# Minibinder variants against a bacterial histidine phosphatase family protein

Target, a bacterial histidine phosphatase family protein or possibly one domain of it: MVFEAWRSCRAKTRVDFFMSVRLHLVRHGRAAAGWNVDRDPVLDDLGKEQSVEVAQRLVGLGPLPVYSSPLRRCQETSGPLSALWNTTPTIEPRVAEIPSPVGIALEERVDWLRVAMAGTWTQLGISDGDVYTQYRRDLLDTLAAIPHDAVIFSHFIAINVVIGEALSDDRLVVKSLDNCSVTSVLVHEGTFTIEEMGREADTLIR

Starting minibinder, 68 residues: GLSQLDRVIFEFMANYFNAAGPMTEAQAKEYQDIFERSNATGDSEAFIDNFKAFLDQFEADVEEARNQ

In silico complex, binder last:
């Protein structure tokens, strides 16, 4: 149905043979530092304020379909906009954050993530296997398959995959995106072009 | 305040704990205190060192509890 609706819309216009899709990629609001039994942290008070603010920034673009990572911080960030548009987000697992390596101690995962974020996807594929190459590919393929303009609530590294693809930059972290930053990309025949780069955080530690 | 990269590490590690086991209220408080102290100073090295020490002890505690 969605593919047929997209085809029908394109056929009706006739003057726009090559459709472009605009995706607005939102990094979730600031998550609670506290930990509970679920260990899937929700938004803190600032994150809740950020989610309301980003909804106001985006409301005039729609209503549009909303997609969210299954993680609670993304779903909560999507709430205010979804309420304003009277819609229910589609949960899309393939826009979740980079997966953790299996079989190593929790403490070692901290160092693993630090090294990964300082490197490239090619290096990560060599060192940690095809699961990371596949993560990157699946994320990009999923976004390129969306047949309509949309807002996607996702994560720091996940959105950097898209930025890197658009810039032909193989680094895991190309931009140190702020919470509730909005990176807007145009997708045309599987090619990503950045229309507006999400803002970076004010403070960086080397 | 802590960098965005440090915050990403903190958030990312929260997801991993689902596989390790439940955290007691005391452990959750200590975890929060490490974050709050580090955020106040902005000292990324101290944050990472304290966080790694917490994770090592937490994993040992979970293992001990499973063997009891």
């Amino acid at each position: 149905m969605v593919f047929e609706a997209w085809r029908s819309c394109r056929a009706k216009t006739r003057v726009d043979f090559f459709m472009s899709v605009r995706l607005h990629l939102v990094r979730h609001g600031r998550a609670a530092a506290g930990w509970n039994v679920d260990r899937d942290p929700v938004l803190d008070d600032l994150g809740k304020e950020q989610s309301v603010e980003v909804a106001q920034r985006l409301v005039g673009l729609g209503p549009l379909p909303v997609y969210s990572s299954p993680l609670r911080r993304c779903q909560e960030t999507s709430g205010p906009l979804s309420a304003l548009w009277n819609t229910t987000p589609t949960i899309e697992p393939r826009v979740a954050e980079i997966p953790s390596p299996v079989g190593i101690a929790l403490e070692e995962r901290v160092d693993w993530l630090r090294v990964a974020m300082a490197g490239t996807w090619t290096q990560l594929g060599i060192s940690d296997g095809d699961v990371y190459t596949q993560y990157r590919r699946d994320l990009l393929d999923t976004l390129a398959a969306i047949p309509h303009d949309a807002v996607i609530f996702s994560h720091f590294i996940a959105i950097n995959v898209v930025i890197g693809e658009a810039l032909s930059d193989d680094r895991l972290v190309v931009k140190s995106l702020d919470n509730c930053s909005v990176t807007s990309v145009l997708v045309h025949e599987g090619t990503f072009t950045i229309e507006e780069m999400g803002r970076e955080a004010d403070t960086l530690i080397r | 305040g802590l960098s965005q990269l440090d915050r990403v590490i903190f958030e990312f590690m929260a997801n991993y704990f689902n596989a390790a086991g439940p955290m007691t209220e005391a452990q959750a408080k200590e975890y929060q205190d490490i974050f709050e102290r580090s955020n106040a100073t902005g000292d990324s090295e101290a944050f990472i060192d304290n966080f790694k020490a917490f994770l090592d002890q937490f994993e040992a505690d979970v293992e001990e509890a499973r063997n009891q």

In the starting model, binder helix 1 laid nonpolar side chains against target I98, L113, M117 and F156 and made polar contacts with target R27 and D178. The following loop and helix 2 sat beside the target loop carrying A33, W35 and R39. Helix 3 ran along the target from A105 to R114.

All structures and binding effects here were computed, and confirming them would take experiments. Each design was made from, and compared with, the best one so far, called the template.

## The connecting loop and helices 1 and 3

P22G, in the loop after helix 1, was strongly disfavored by the calculation. The proline had only grazed target R39, yet the glycine design could not be placed reliably on the target. So light a contact did not explain the result, though added flexibility may have been costly in this particular template.

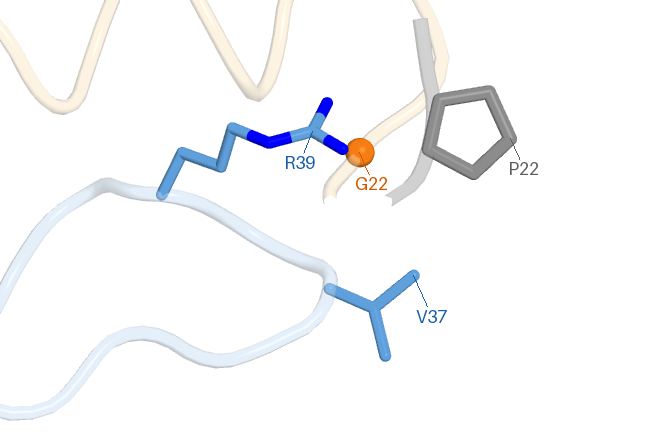
P22G overlaid on the template's pose near target V37 and R39, with the old side chain gray, the new one orange and target residues blue. Here and below, any dashes link polar atoms that lie close in one sampled model; the text follows the consensus of the predictions, so the two can differ.

The calculation also strongly disfavored E11L, in the middle of helix 1. The glutamate had formed a salt bridge with target R27 and rested against target A31; with leucine, no dependable binding mode emerged. Leucine cannot pair with arginine, which suggested that this position needed its negative charge.

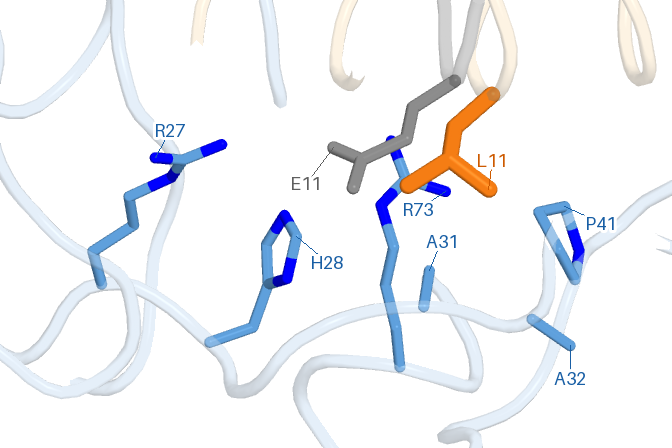
E11L overlaid on the template's pose among target R27, H28, A31, A32, P41 and R73.

L5P, early in helix 1, was disfavored. The leucine had lain against the ring of target F156, and the proline design had no trustworthy placement. Proline offers less nonpolar reach and lacks a backbone amide hydrogen, so it may have disturbed both the contact and the helix.

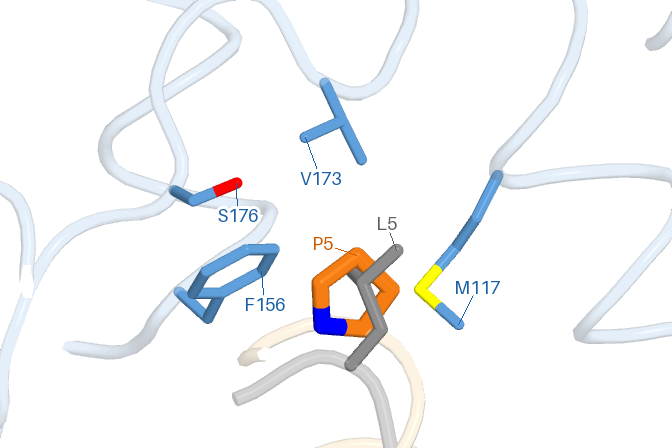
L5P beside target M117, F156, V173 and S176.

On helix 3, E59Y was likewise disfavored. The glutamate had touched target A105 and L106 and hydrogen-bonded to the latter's backbone, whereas the tyrosine design's position was uncertain. A carboxylate suits an exposed backbone amide, and a bulky phenol probably could not substitute. The starting design remained the template.

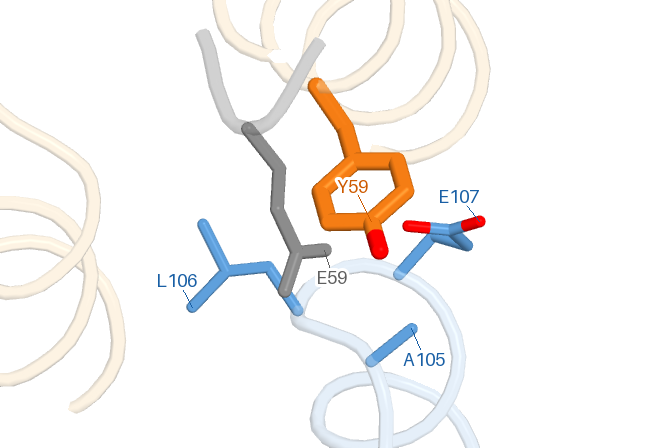
E59Y with target A105, L106 and E107.

## The end of helix 1 and the adjoining loop

Y16E was strongly favored by the calculation and became the template. The tyrosine, late in helix 1, had simply leaned on target S100. Glutamate hydrogen-bonded to that serine and lay against target R109, forming a salt bridge. Nearby, binder F17 lost its contacts with target R39, while binder N15 gained a hydrogen bond to that residue's backbone. The benefit likely came from matching an acid to a hydroxyl and a positive charge.

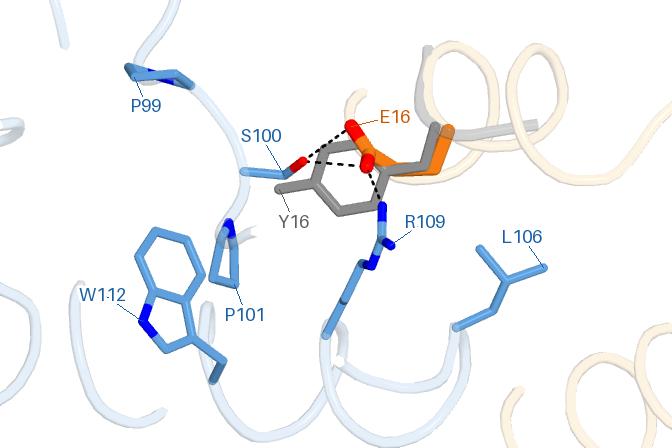
Y16E among target P99, S100, P101, L106, R109 and W112.

The neighboring edit, N15D, was disfavored. Asparagine had hydrogen-bonded to target R73 and the backbone of target R39. Aspartate made a salt bridge with R73, but lost the backbone bond and put a negative charge near target D40. That repulsion plausibly outweighed the new pairing.

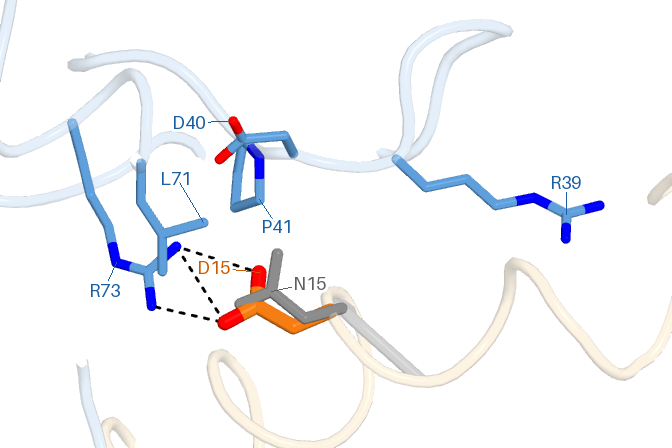
N15D near target R39, D40, P41, L71 and R73.

In the loop, M23F was strongly disfavored. Both methionine and phenylalanine only brushed target W35, and binder R7 and N15 even gained hydrogen bonds to the target backbone. The contacts did not account for the penalty.

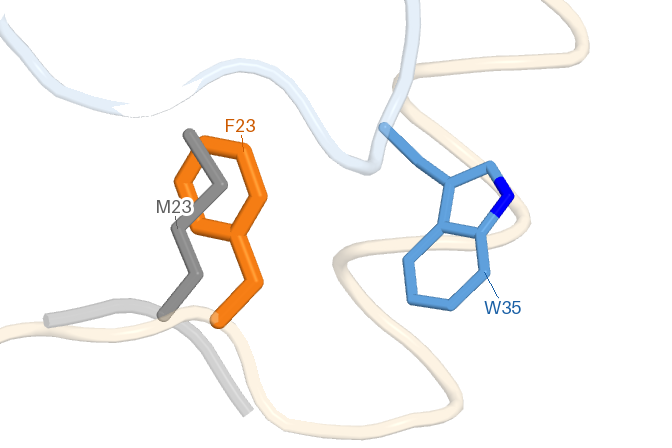
M23F beside target W35.

## Helix 3 along target A105 to R114

The calculation strongly disfavored E59F. Phenylalanine gave up the glutamate's packing against target A105 and L106 and its bond to the L106 backbone, keeping only a faint touch on target E107. Binder N15 also lost its hydrogen bonds, and binder K52 its packing with target E107. As with tyrosine, a ring seemed a poor replacement for the carboxylate.

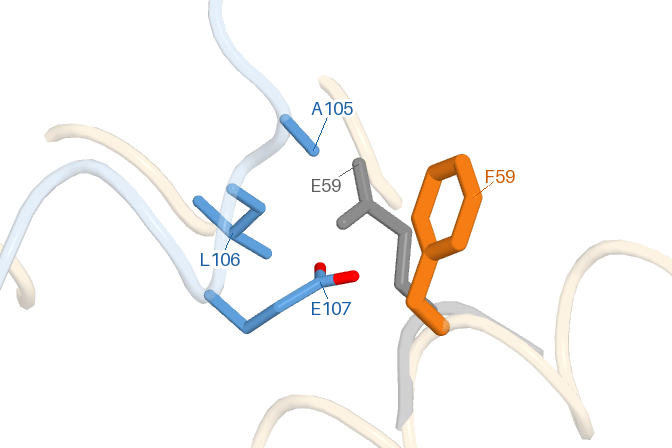
E59F with target A105, L106 and E107.

E59G, which removed the side chain altogether, was disfavored too. Glycine scarcely reached target L106 and lacked the bond to its backbone, while farther away binder Q4 lost its hydrogen bond to target D178. With both large and small replacements scoring below glutamate, the missing backbone bond was a likelier common cause than crowding.

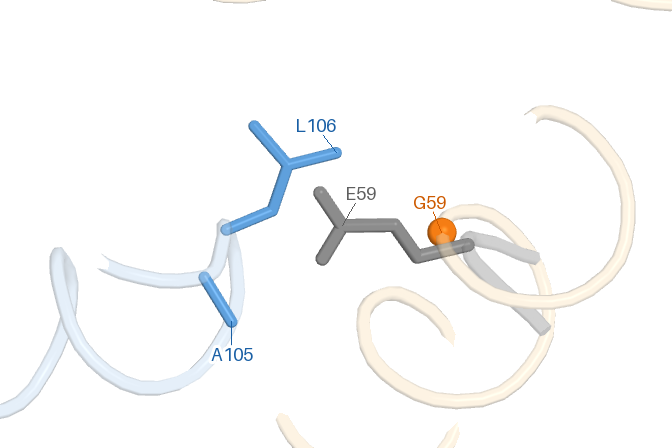
E59G next to target A105 and L106.

K52R kept the positive charge and was strongly disfavored. Lysine had lain across target E107, V110 and D111, forming a salt bridge with D111. Arginine retained the bridge and the E107 contact, but lost the other packing and approached target R114. Its broader charged group probably fitted less well and met repulsion there.

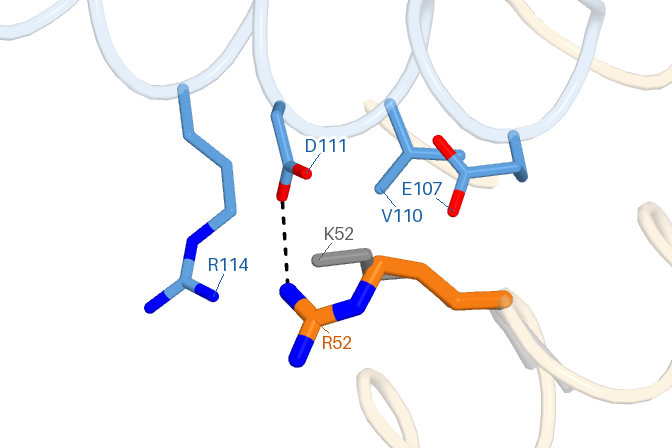
K52R among target E107, V110, D111 and R114.

F51L was favored by the calculation and joined Y16E in the template. Leucine sat against target V110 as phenylalanine had. Elsewhere, binder N15 lost its bond to the target R39 backbone, and binder F17 eased away from target L106. No new contact explained the gain; the smaller side chain may have fitted better between the helices.

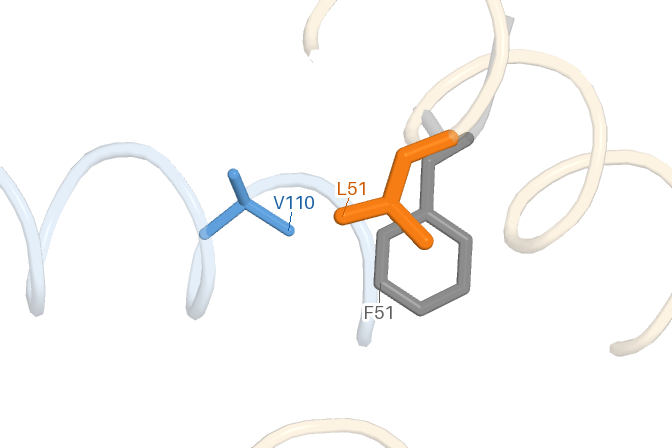
F51L against target V110.

## Along helix 1 and into the loop

The calculation favored F17A, and the edit was carried forward. In this template the phenylalanine only skimmed target L106, and alanine did the same. The contacts left the gain unexplained, although exchanging a largely idle ring for a good helix former may have helped.

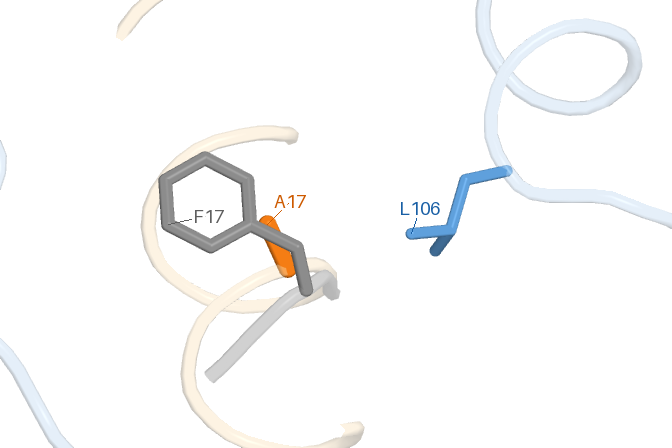
F17A near target L106.

F10L was disfavored. Phenylalanine had rested on target A33, whereas leucine found no consistent partner on the target. Binder P22 also lost its packing with target R39, though binder R7 gained a bond to the target A31 backbone. The ring's reach appeared to matter for holding this target loop.

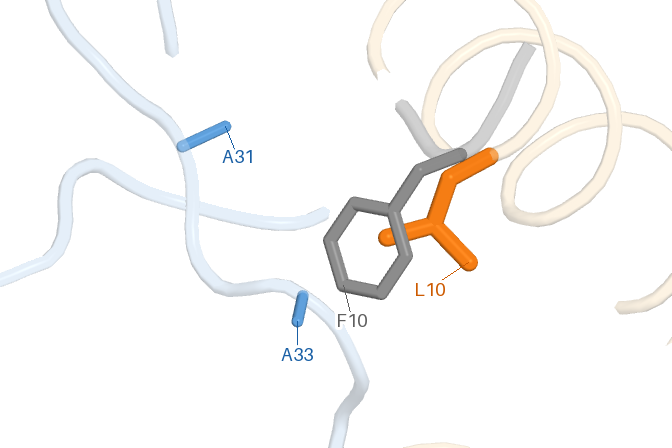
F10L with target A31 and A33.

The calculation was essentially indifferent to I9E, so the template kept isoleucine. That side chain had contacted target L113, R114 and M117. Glutamate lay against target V110, L113 and M117 and hydrogen-bonded to the R114 backbone, while binder E45 lost its salt bridge with target R114. Gains and losses may have cancelled.

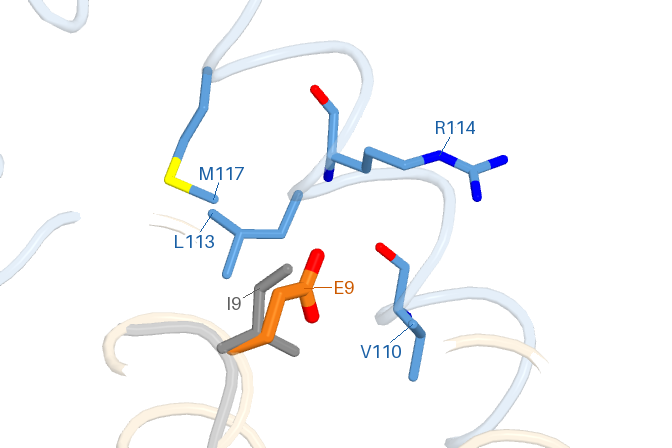
I9E among target V110, L113, R114 and M117.

N18D, at the end of helix 1, came out about level and was not kept. Asparagine had bonded to the target A33 backbone and leaned on target R39. Aspartate traded that bond for a salt bridge with R39, backbone-mediated hydrogen bonds with target R39 and D40, and packing against target P41. Binder R7 gained a bond to the target A31 backbone, but binder M23 slipped off target W35. The richer network brought no predicted advantage.

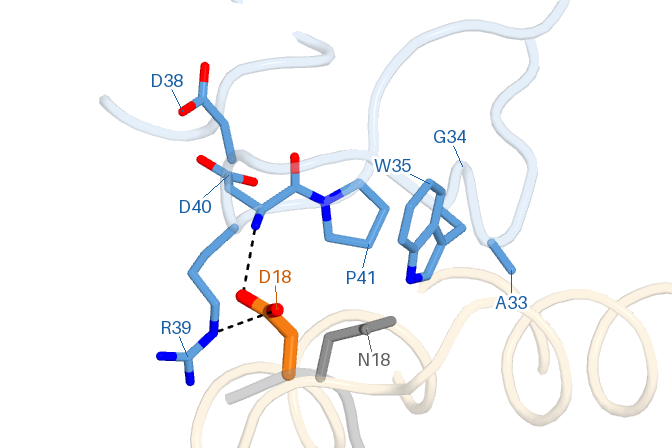
N18D beside target A33, W35, R39, D40 and P41.

P22G, made on the updated template, was neither favored nor disfavored, and proline stayed. Proline had now been resting against target N36 and R39, while glycine only grazed target W35 and R39. Binder M23 and A28 shifted their packing from target W35 to A33, and the M23 backbone gained a hydrogen bond to W35. This rearrangement may have absorbed an edit that had been very costly in the starting design.

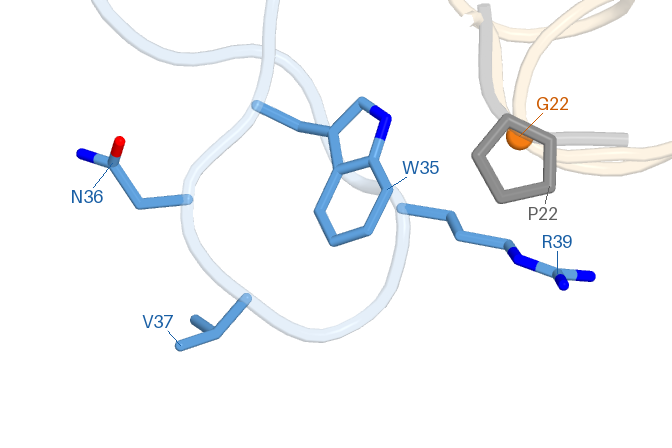
P22G near target W35, N36, V37 and R39.

## The whole interface

The best design carried Y16E/F17A/F51L. The calculation strongly favored it over the start, and its interface was predicted with confidence.

Final sequence: GLSQLDRVIFEFMANEANAAGPMTEAQAKEYQDIFERSNATGDSEAFIDNLKAFLDQFEADVEEARNQ

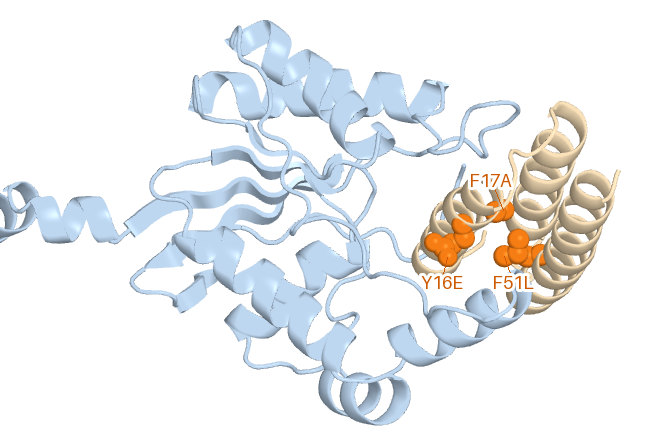
The final complex, with the target pale blue, the binder pale orange and the side chains changed by Y16E/F17A/F51L as orange spheres.

The predictions favored a nonpolar binding face edged with well-placed charges. On helix 1, L5 and V8 met target M117 and F156, an aromatic F10 reached target A33, and F12 and M13 covered the patch around target I98, V110 and L113. On helix 3, I48, L51, L55 and F58 lined the target helix from L106 to R114. Of these, only positions 5, 10 and 51 were varied.

Acids were preferred at binder position 11 for target R27, at 16 for target S100 and R109, and at 59 for the target L106 backbone, as was lysine at 52 for target D111. Alanine at 17 and leucine at 51 were favored over phenylalanine, while positions 9 and 18 accepted acids without benefit.

The predictions argued against proline at binder position 5, leucine at 10 or 11, phenylalanine at 23, and a ring or glycine at 59, while the cost of glycine at 22 depended on the template. They also disfavored charges that made a salt bridge while approaching a like charge, as binder D15 did near target D40 and binder R52 near target R114.